Side-chain changes in a minibinder against a BLUF domain-containing protein

The target is a BLUF domain-containing protein from Cytophagales.

Target sequence: MSHGSSLYHLVYQSSATALMSEKELEVLLMQARSWNTDHHLTGVLLYSNGDIMQVLEGSTEEVAFIFDKIKLDPRHRDVIKLADGEIKERNFSQWSMGFKAVEPADFMHLAGFLNVNKQNYLTAHSGYSANDDASLHSLLATFVTDNIIRF

Starting binder sequence: MTKAEELFEKIVEKVRENAEGKSVPEQIADYYFLIDENRKDVKSFTEEDRKEMRDLFVEYFEEKQEEYERAQ

In silico complex, binder last:
């Protein structure tokens, strides 16, 4: 059945203020999974040597608030929203928070693409374009799918 | 006081009330839980407010960690 008419997604990147130990990362993921389950959020987190990229999907209100909470967290810096917008269906519905440690080259390739589009995004629009968001979302989903040997 | 200072003090007052027997990481977890209970205030923050609140967090919890280490 449909997951509702007002699904929303957010993609952001950031850098941890210190490299996270395996234990710290496990705690972060457990907290994120618990929160996401309780609030009907789904998504994935990509991690590469202190660099973070996260996709979140859910109701507009819950996605907006978790981003406000993320911006208050000093455990990372340089929080940059790369894309957000309405979506028709979840791309990561099977995970409250999927996790993938990615090779630096793969992370840099994705971040390089998004930085180019973010620059055009920031300089070209004070408003939004649903087509630009859908295009970036589709590219990210394809990249993640092609890059996953599933566990 | 600024909006960030007002909210920060409100939250850490409650963190301190429940701090006995808790490690600094446990107190930080309580802090983030209390952020969730203050959605309206958080939604009103400008980037300046957010920066100030992050700075207050670091100052406060670095001091708490130093106090813990001195008591070892």
């Amino acid at each position: 059945m449909s997951h509702g008419s007002s699904l929303y997604h957010l993609v952001y990147q950031s850098s941890a203020t210190a490299l996270m130990s395996e234990k710290e990362l496990e705690v972060l993921l457990m907290q994120a999974r618990s929160w996401n389950t309780d609030h009907h959020l789904t998504g994935v987190l990509l991690y590469s040597n202190g660099d973070i990229m996260q996709v979140l999907e859910g109701s507009t209100e819950e996605v907006a608030f978790i981003f406000d909470k993320i911006k208050l967290d000093p455990r990372h810096r340089d929080v940059i929203k790369l894309a957000d917008g309405e979506i028709k269906e979840r791309n990561f519905s099977q995970w409250s928070m999927g996790f993938k440690a990615v090779e630096p080259a793969d992370f840099m390739h994705l971040a390089g693409f998004l930085n180019v589009n973010k620059q055009n995004y920031l300089t070209a629009h004070s408003g939004y374009s649903a087509n630009d968001d859908a295009s970036l979302h589709s590219l990210l989903a394809t990249f993640v799918t092609d890059n996953i040997i599933r566990f | 006081m600024t909006k960030a200072e007002e909210l920060f003090e409100k939250i850490v007052e409650k963190v301190r009330e429940n701090a006995e027997g808790k490690s600094v990481p446990e107190q930080i977890a309580d802090y983030y839980f209390l952020i969730d209970e203050n959605r309206k205030d958080v939604k009103s923050f400008t980037e300046e407010d957010r920066k100030e609140m992050r700075d207050l967090f670091v100052e406060y919890f670095e001091e708490k960690q130093e106090e813990y280490e001195r008591a070892q």

All structures and outcomes described here are computed predictions, and none has been confirmed by experiment.

The first variant, Y32T/D36I, has weaker predicted affinity than the starting design, which remains the current lead. In that design, binder Tyr32 lies against target Asp73 and hydrogen-bonds to it, while binder Asp36 touches target Trp35 and forms a salt bridge with Lys69. The variant cannot be placed on the target with confidence. Threonine lacks the reach of tyrosine and isoleucine has no charge to offer a lysine, so either change could be responsible.

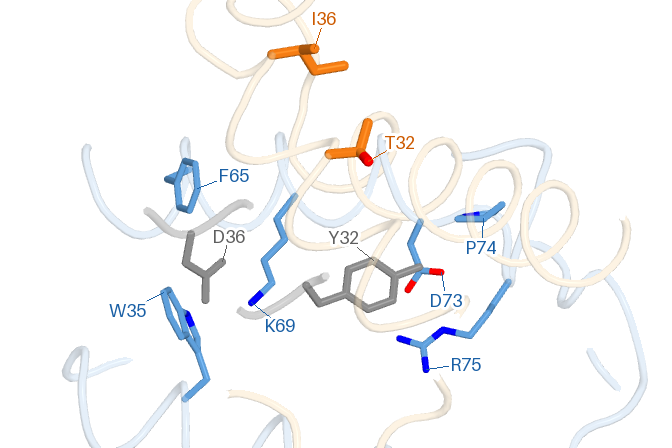
Y32T/D36I laid onto the lead's pose near target Trp35, Lys69 and Asp73, with old side chains in gray, new ones in orange and target residues in blue. Here and below, any dashes link polar atoms that lie close in one sampled model; the text goes by what most predictions agree on, which may be fewer bonds.

K43G/F45H/M53Q/R54E is predicted to leave the binder holding the target less tightly. In the lead, binder Phe45, Met53 and Arg54 gather around target Leu72. Binder Arg54 also hydrogen-bonds to the backbone of target Lys71, and binder Lys43 pairs with target Glu61. No reliable arrangement emerges for the variant, plausibly because it makes the leucine's surroundings more polar while removing two positive side chains.

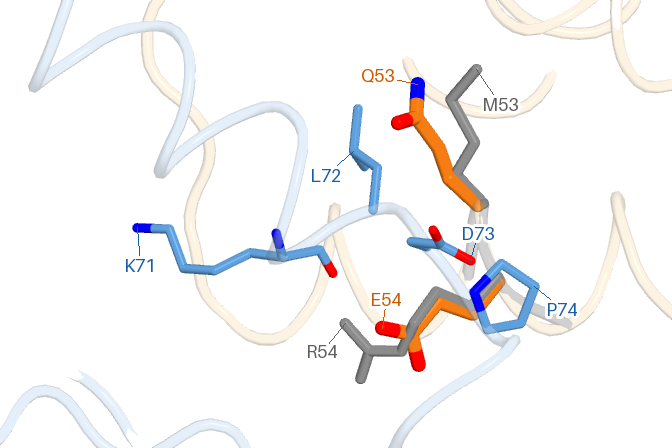
R54E and M53Q laid onto the lead's pose beside target Lys71, Leu72 and Pro74.

The R39M/R50W variant is modelled as binding less tightly than the current lead. Binder Arg39 forms a salt bridge with target Glu62 and rests on Phe65, whereas binder Arg50 touches target Leu72 and the similarly charged Lys71. The variant's position is uncertain. Any relief of repulsion at position 50 may be outweighed by the lost salt bridge or by the bulk of tryptophan.

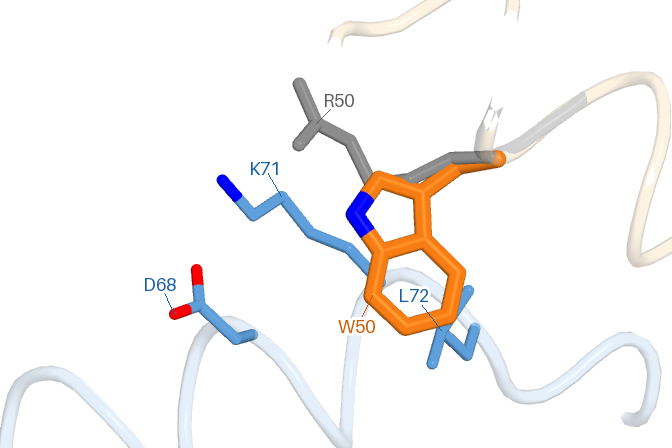
R50W superimposed on the lead's pose near target Asp68, Lys71 and Leu72.

If the binder undergoes I35A, its complex with the target is predicted to form less readily. Ile35, in the binder's second helix, presses against target Leu72, and with alanine there the complex has no dependable geometry. Because this change stands alone, the loss belongs to position 35. A methyl group is probably too small to cover the leucine as isoleucine does.

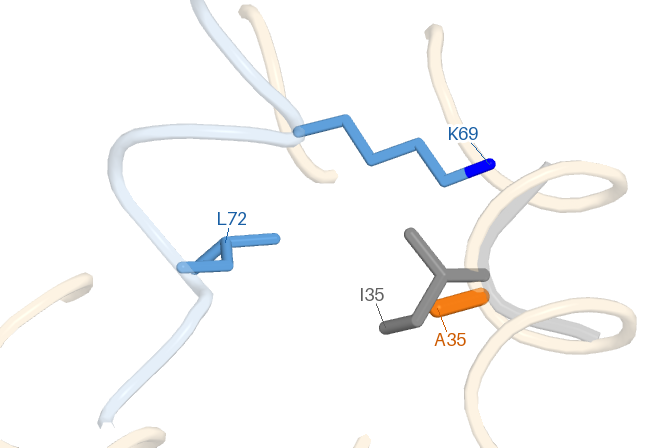
I35A laid onto the lead's pose next to target Lys69 and Leu72.

P25E/F33D is expected to strengthen the complex, and this variant becomes the current lead. Neither Pro25 nor Phe33, both in the binder's second helix, has a consistent contact with the target. The new Asp33 has none either, and binder Glu25 lies near target Glu24, an ordinarily unfavorable meeting of like charges. These contacts do not explain the gain, and both changes are carried forward together.

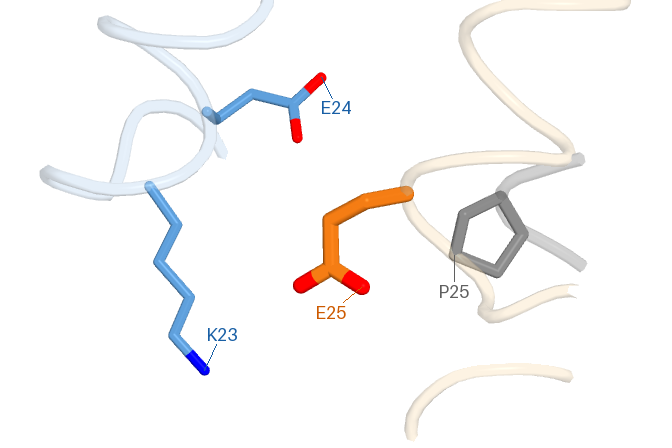
P25E beside target Lys23 and Glu24.

With I28R/D36F/R39A/R50W, predicted affinity falls sharply. In the current lead, binder Asp36 hydrogen-bonds to target Trp35 and pairs with Lys69, and binder Arg39 pairs with target Glu62. Binder Ile28 only grazes target Glu24, while binder Arg50 remains against target Lys71 and Leu72. The variant finds no convincing placement. Removing two salt bridges from one helix is a likely cost, although the new bulky side chains may contribute.

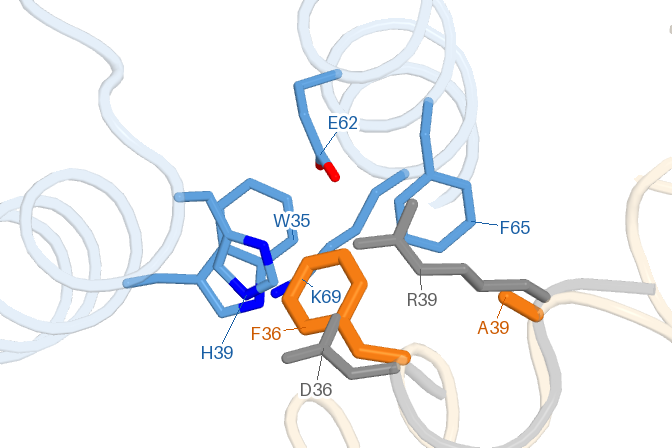
D36F and R39A overlaid on the lead's pose near target Trp35, Glu62, Phe65 and Lys69.

By prediction, Y32M/I35Y leaves the binder far less tightly bound, with no well-defined position on the target. Binder Tyr32 in the lead contacts target Asp73 and Arg75, and methionine cannot reproduce its hydrogen bond to the aspartate. At binder position 35, a large aromatic ring replaces the isoleucine touching target Leu72. Together with I35A, this suggests a preference for a medium-sized aliphatic residue, though the tyrosine's effect is not isolated.

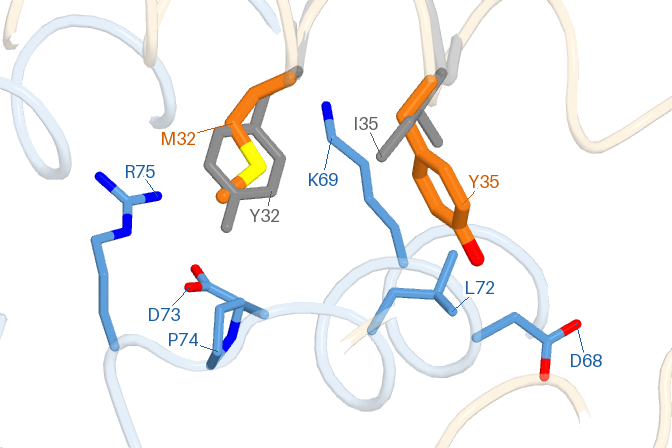
Y32M/I35Y laid onto the lead's pose near target Leu72, Asp73 and Arg75.

The Y32L/D36L/V42I/R54L variant is computed to bind much less tightly than the current lead. The leucines replace binder side chains that hydrogen-bond to target Asp73, Trp35 and the backbone of Lys71, and the salt bridge to target Lys69 becomes impossible. V42I enlarges a residue already touching target Phe65 and Leu72. The new contacts cannot be read reliably, but added hydrophobic surface seems a poor substitute for these polar interactions.

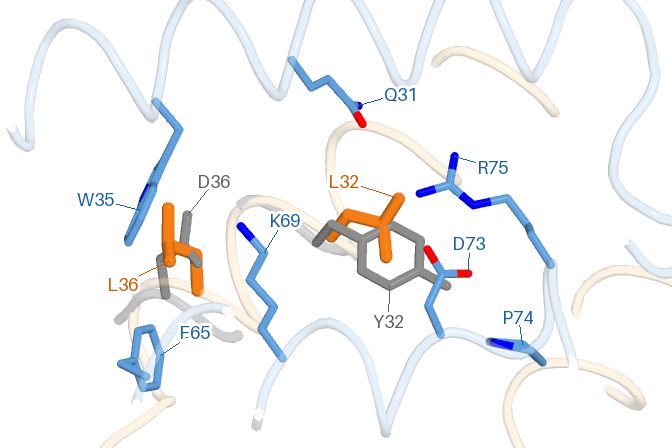
Y32L and D36L superimposed on the lead's pose near target Trp35, Lys69 and Asp73.

If the binder takes on Y32E/R39F/K43R/E47D, the complex is expected to form far less readily, and its modelled geometry is uncertain. Binder Lys43 only brushes target Asp68 in the lead and binder Glu47 has no lasting contact, so suspicion falls on the other two changes. Glutamate at position 32 would put a negative charge beside target Asp73, and phenylalanine at 39 cannot pair with target Glu62.

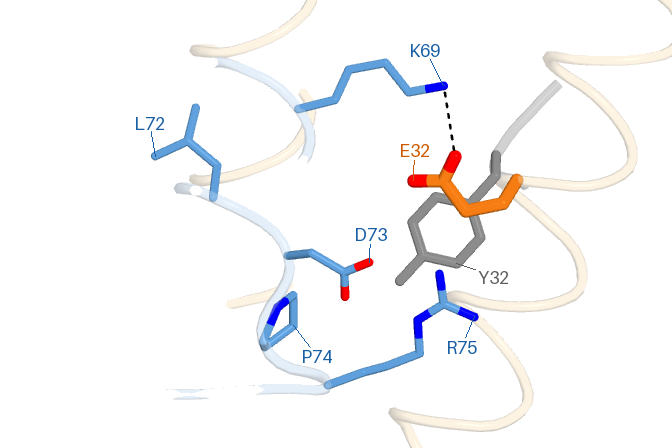
Y32E with target Lys69, Asp73 and Arg75.

R54K is expected to strengthen the complex greatly, and the variant becomes the current lead. Arg54, in the binder's third helix, touches target Leu72 and Pro74 and hydrogen-bonds to the backbone of Lys71. Lysine keeps the Leu72 contact but bonds instead to the backbone of target His76, in the adjoining loop.

Other contacts shift as well. Binder Ile28 now meets target Pro74 and Arg75, and binder Tyr31 hydrogen-bonds to the backbone of target Leu72. Binder Tyr32 gives up its hydrogen bond to target Asp73 and its contact with Arg75, and binder Phe45 leaves target Leu72. This single change keeps the charge the same, and its benefit may come from a different seating on the loop more than from lysine itself.

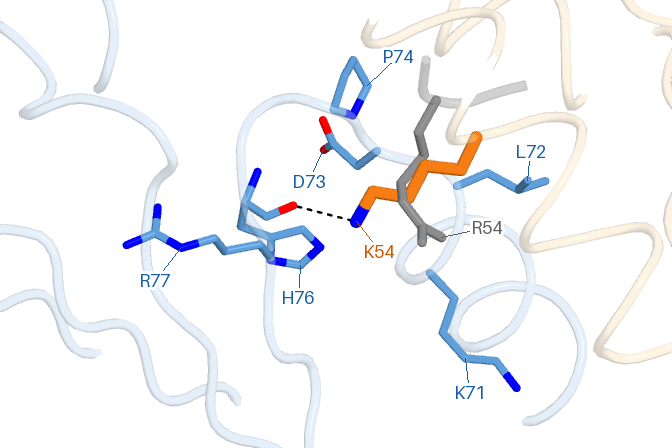
R54K among target Lys71, Leu72, Pro74 and His76.

Y31F/Y32L greatly weakens predicted affinity. Binder Leu32 touches target Lys69 and Asp73 as the tyrosine does, but Phe31 loses both the hydrogen bond to the backbone of target Leu72 and the packing against Leu72 and Pro74. Binder Phe57 picks up contacts with those two residues, while binder Val42, Lys43 and Phe61 lose packing. The missing hydroxyl at position 31 is the likeliest cause, although Y32L may share in it.

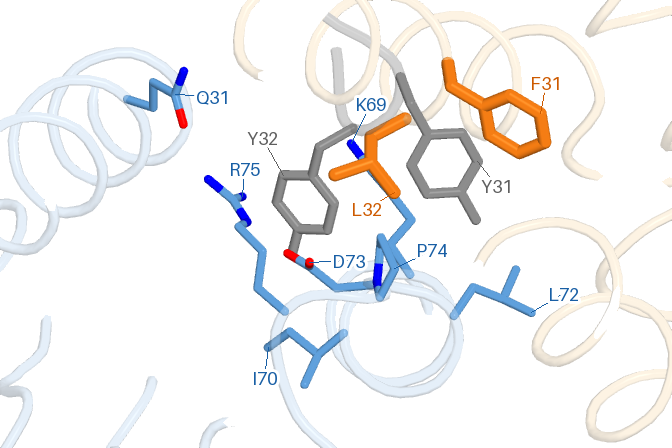
Y31F/Y32L near target Lys69, Leu72, Asp73 and Pro74.

E25D/E47D is predicted to leave the binder about as tightly bound as before, and the lead is unchanged. Both changes shorten an acidic side chain. Binder Asp25 still lies against target Glu24, and binder Asp47 keeps the salt bridge to target Lys71 while no longer sitting near the like charge of Asp68. Exact length appears to matter little here.

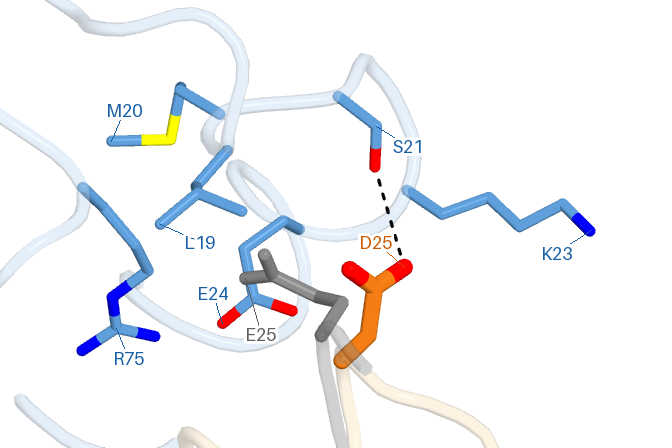
E25D near target Lys23, Glu24 and Arg75.

The Y31I/Y32S/R50K/K54R variant is modelled as binding less tightly than the current lead. Binder Lys50 preserves the lead's salt bridge to target Asp68, and binder Arg54 preserves the bond to the backbone of target His76. The larger differences are in the binder's second helix, where Ile31 loses touch with the target, Ser32 hydrogen-bonds to target Lys69, and Asp36 loses its salt bridge to that lysine. This points to the replaced tyrosines without proving them responsible.

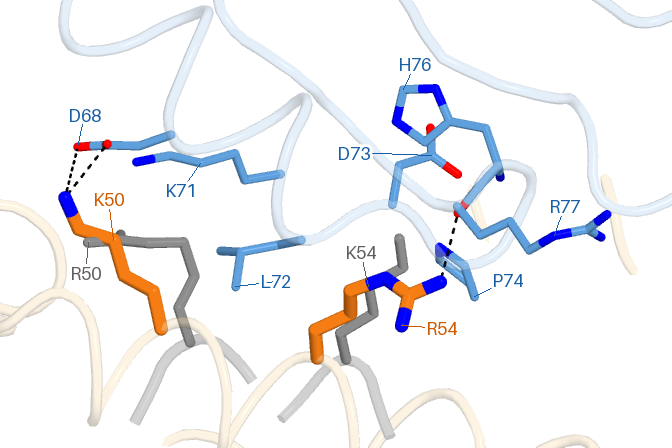
K54R and R50K near target Asp68, Lys71, Leu72 and His76.

If the binder undergoes I35D/M53A, the complex is predicted to form much less readily. In the lead, binder Ile35 and Met53 reach target Leu72 from different helices, and Ile35 also touches target Lys69. No trustworthy placement results for the variant. Burying a carboxylate beside a leucine is costly, and trimming methionine to alanine would take away more of the leucine's nonpolar cover.

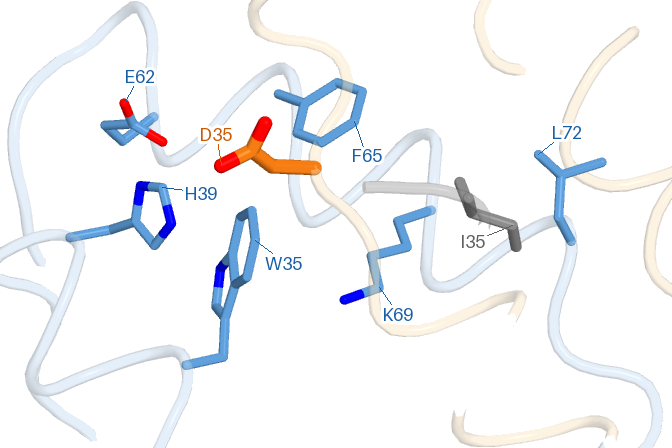
I35D laid onto the lead's pose near target Phe65, Lys69 and Leu72.

E25S/D36K/R50P/V58I is expected to weaken the complex severely, and it leaves the binder's position unresolved. Lysine at 36 would face target Lys69 with a like charge where aspartate makes a salt bridge. Proline at 50 removes the pairing with target Asp68 and may distort the binder's third helix. The changes at 25 and 58, beside target Glu24 and Pro74 respectively, look milder, but their effects cannot be separated.

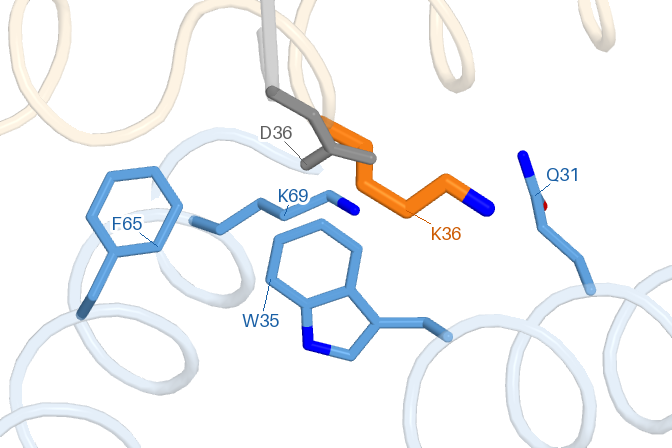
D36K overlaid on the lead's pose beside target Trp35 and Lys69.

Y31H/D36Y/R39K/F61I brings a large drop in predicted affinity, and the variant cannot be placed reliably. Histidine may be too short to reach the backbone of target Leu72 as binder Tyr31 does, and tyrosine at 36 cannot form the salt bridge to target Lys69. Lysine at 39 keeps the charge facing target Glu62 but alters its geometry, while F61I removes a ring that rests on target Pro74.

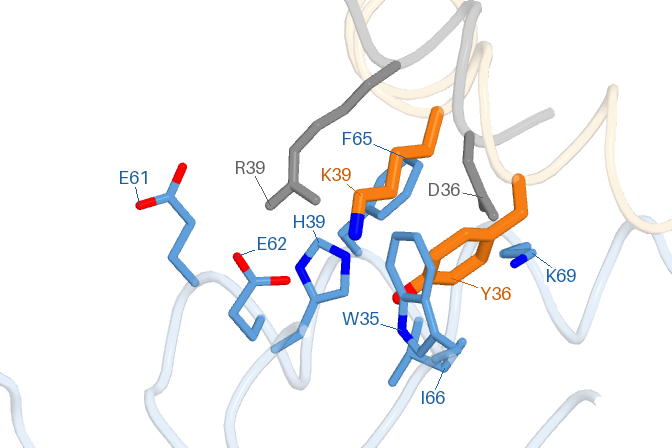
D36Y and R39K laid onto the lead's pose near target Trp35, Glu62, Phe65 and Lys69.

A29P/R50L/K54R/F57A is predicted to leave the binder more tightly bound, and all four changes pass into the current lead. Where binder Ala29 scarcely reaches target Gln31, Pro29 makes a backbone hydrogen bond to it and sits against target Val27. Binder Leu50 stays on target Asp68 and Leu72, giving up the salt bridge to Asp68 but also the like charge beside Lys71. Binder Arg54 keeps the bond to the backbone of target His76 and adds contacts with target Lys71 and Arg77, so that bond does not require lysine.

Binder Ala57 now touches target Pro74 as binder Phe61 leaves it, and binder Glu62 reaches target Leu19. Broader packing and less repulsion may account for the gain, but no one change can be credited.

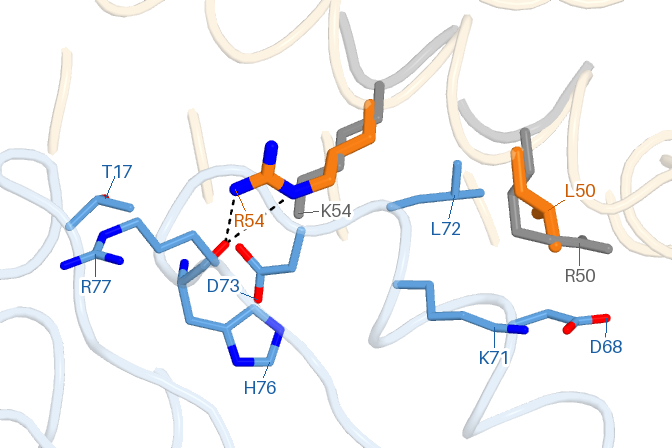
K54R and R50L with target Asp68, Lys71, Leu72, His76 and Arg77.

The P29I/Y32L/D36L/V42I variant is computed to bind far less tightly than the current lead. Binder Ile29 touches target Gln31 without the hydrogen bond or the Val27 contact. Binder Leu36 lies against target Trp35, Phe65 and Lys69 but makes no salt bridge, and binder Ile42 loses target Phe65. Binder Leu32 keeps the tyrosine's neighbors, yet the unchanged Tyr31 loses its bond to the backbone of target Leu72. Since much of the packing survives, the lost polar interactions are the more plausible explanation.

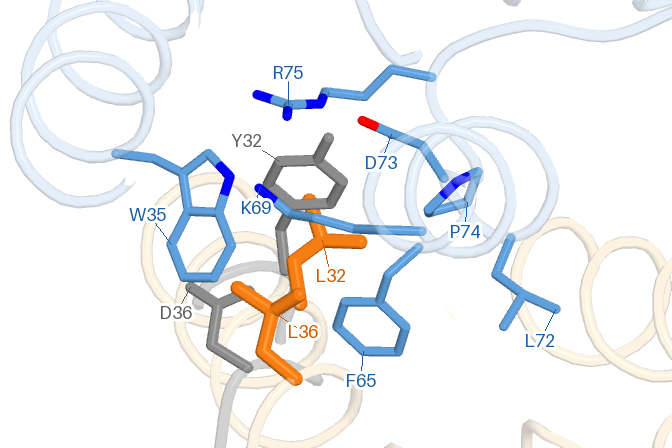
Y32L and D36L near target Trp35, Phe65, Lys69 and Asp73.

If the binder receives I28F/L50A, the complex is expected to form less readily, so the lead stays as it is. Binder Phe28 remains on target Pro74 and Arg75 but trades Leu19 for Glu24, and binder Ala50 touches target Lys71 in place of Asp68 and Leu72. Binder Val42, Phe45 and Arg54 gain contacts, whereas Pro29 and Asp33 lose hydrogen bonds to target Gln31 and binder Asp36 no longer packs against target Lys69. The pair of changes may loosen the early part of the second helix.

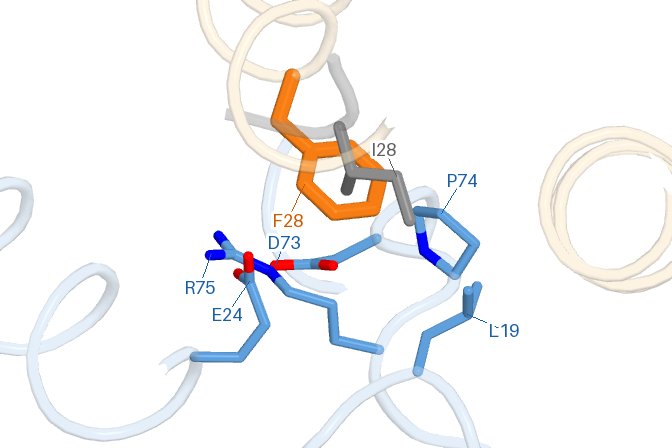
I28F among target Leu19, Glu24, Pro74 and Arg75.

The best design overall is the lead produced by A29P/R50L/K54R/F57A, which is predicted to bind far more tightly than the starting design. It differs from the start by P25E/A29P/F33D/R50L/F57A, position 54 having returned to arginine.

Final binder sequence: MTKAEELFEKIVEKVRENAEGKSVEEQIPDYYDLIDENRKDVKSFTEEDLKEMRDLAVEYFEEKQEEYERAQ

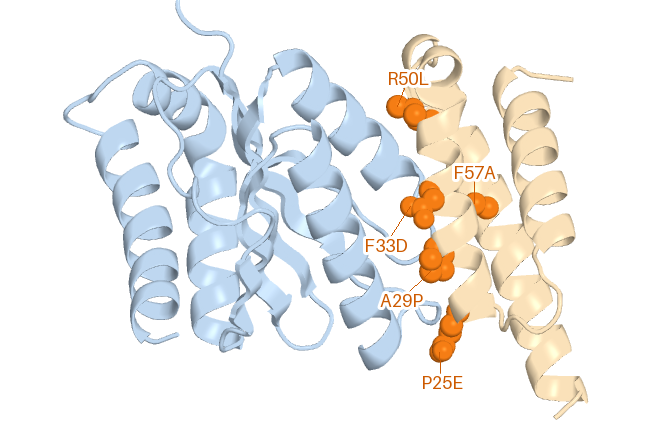
The whole final complex, with the target in pale blue, the binder in pale orange and side chains that differ from the start as orange spheres.

The predictions favor a binder that covers target Leu72 and Pro74 with nonpolar surface from two helices. Binder Ile35, Val42, Leu50 and Met53 surround the leucine, while Ile28, Tyr31, Ala57 and Val58 meet the proline. The case for a medium-sized hydrophobic residue is clearest at position 35, where alanine alone lowers predicted affinity. Binder Pro29, Leu50 and Ala57 are supported only as part of a group, as are Glu25 and Asp33.

Around that center, the predictions favor matched polar partners: tyrosine at 31 for the backbone of target Leu72, lysine or arginine at 54 for the backbone of target His76, aspartate at 36 for target Lys69, and arginine at 39 for target Glu61 and Glu62. Every variant that replaces binder Tyr31, Tyr32, Asp36 or Arg39 fares worse, although none of these is changed alone. Positions 25 and 47 appear to accept either acidic residue. The changes to avoid are those that shrink or charge position 35, set a like charge against target Lys69 or Asp73, or exchange the hydrogen bonds and salt bridges of the binder's second helix for hydrophobic bulk.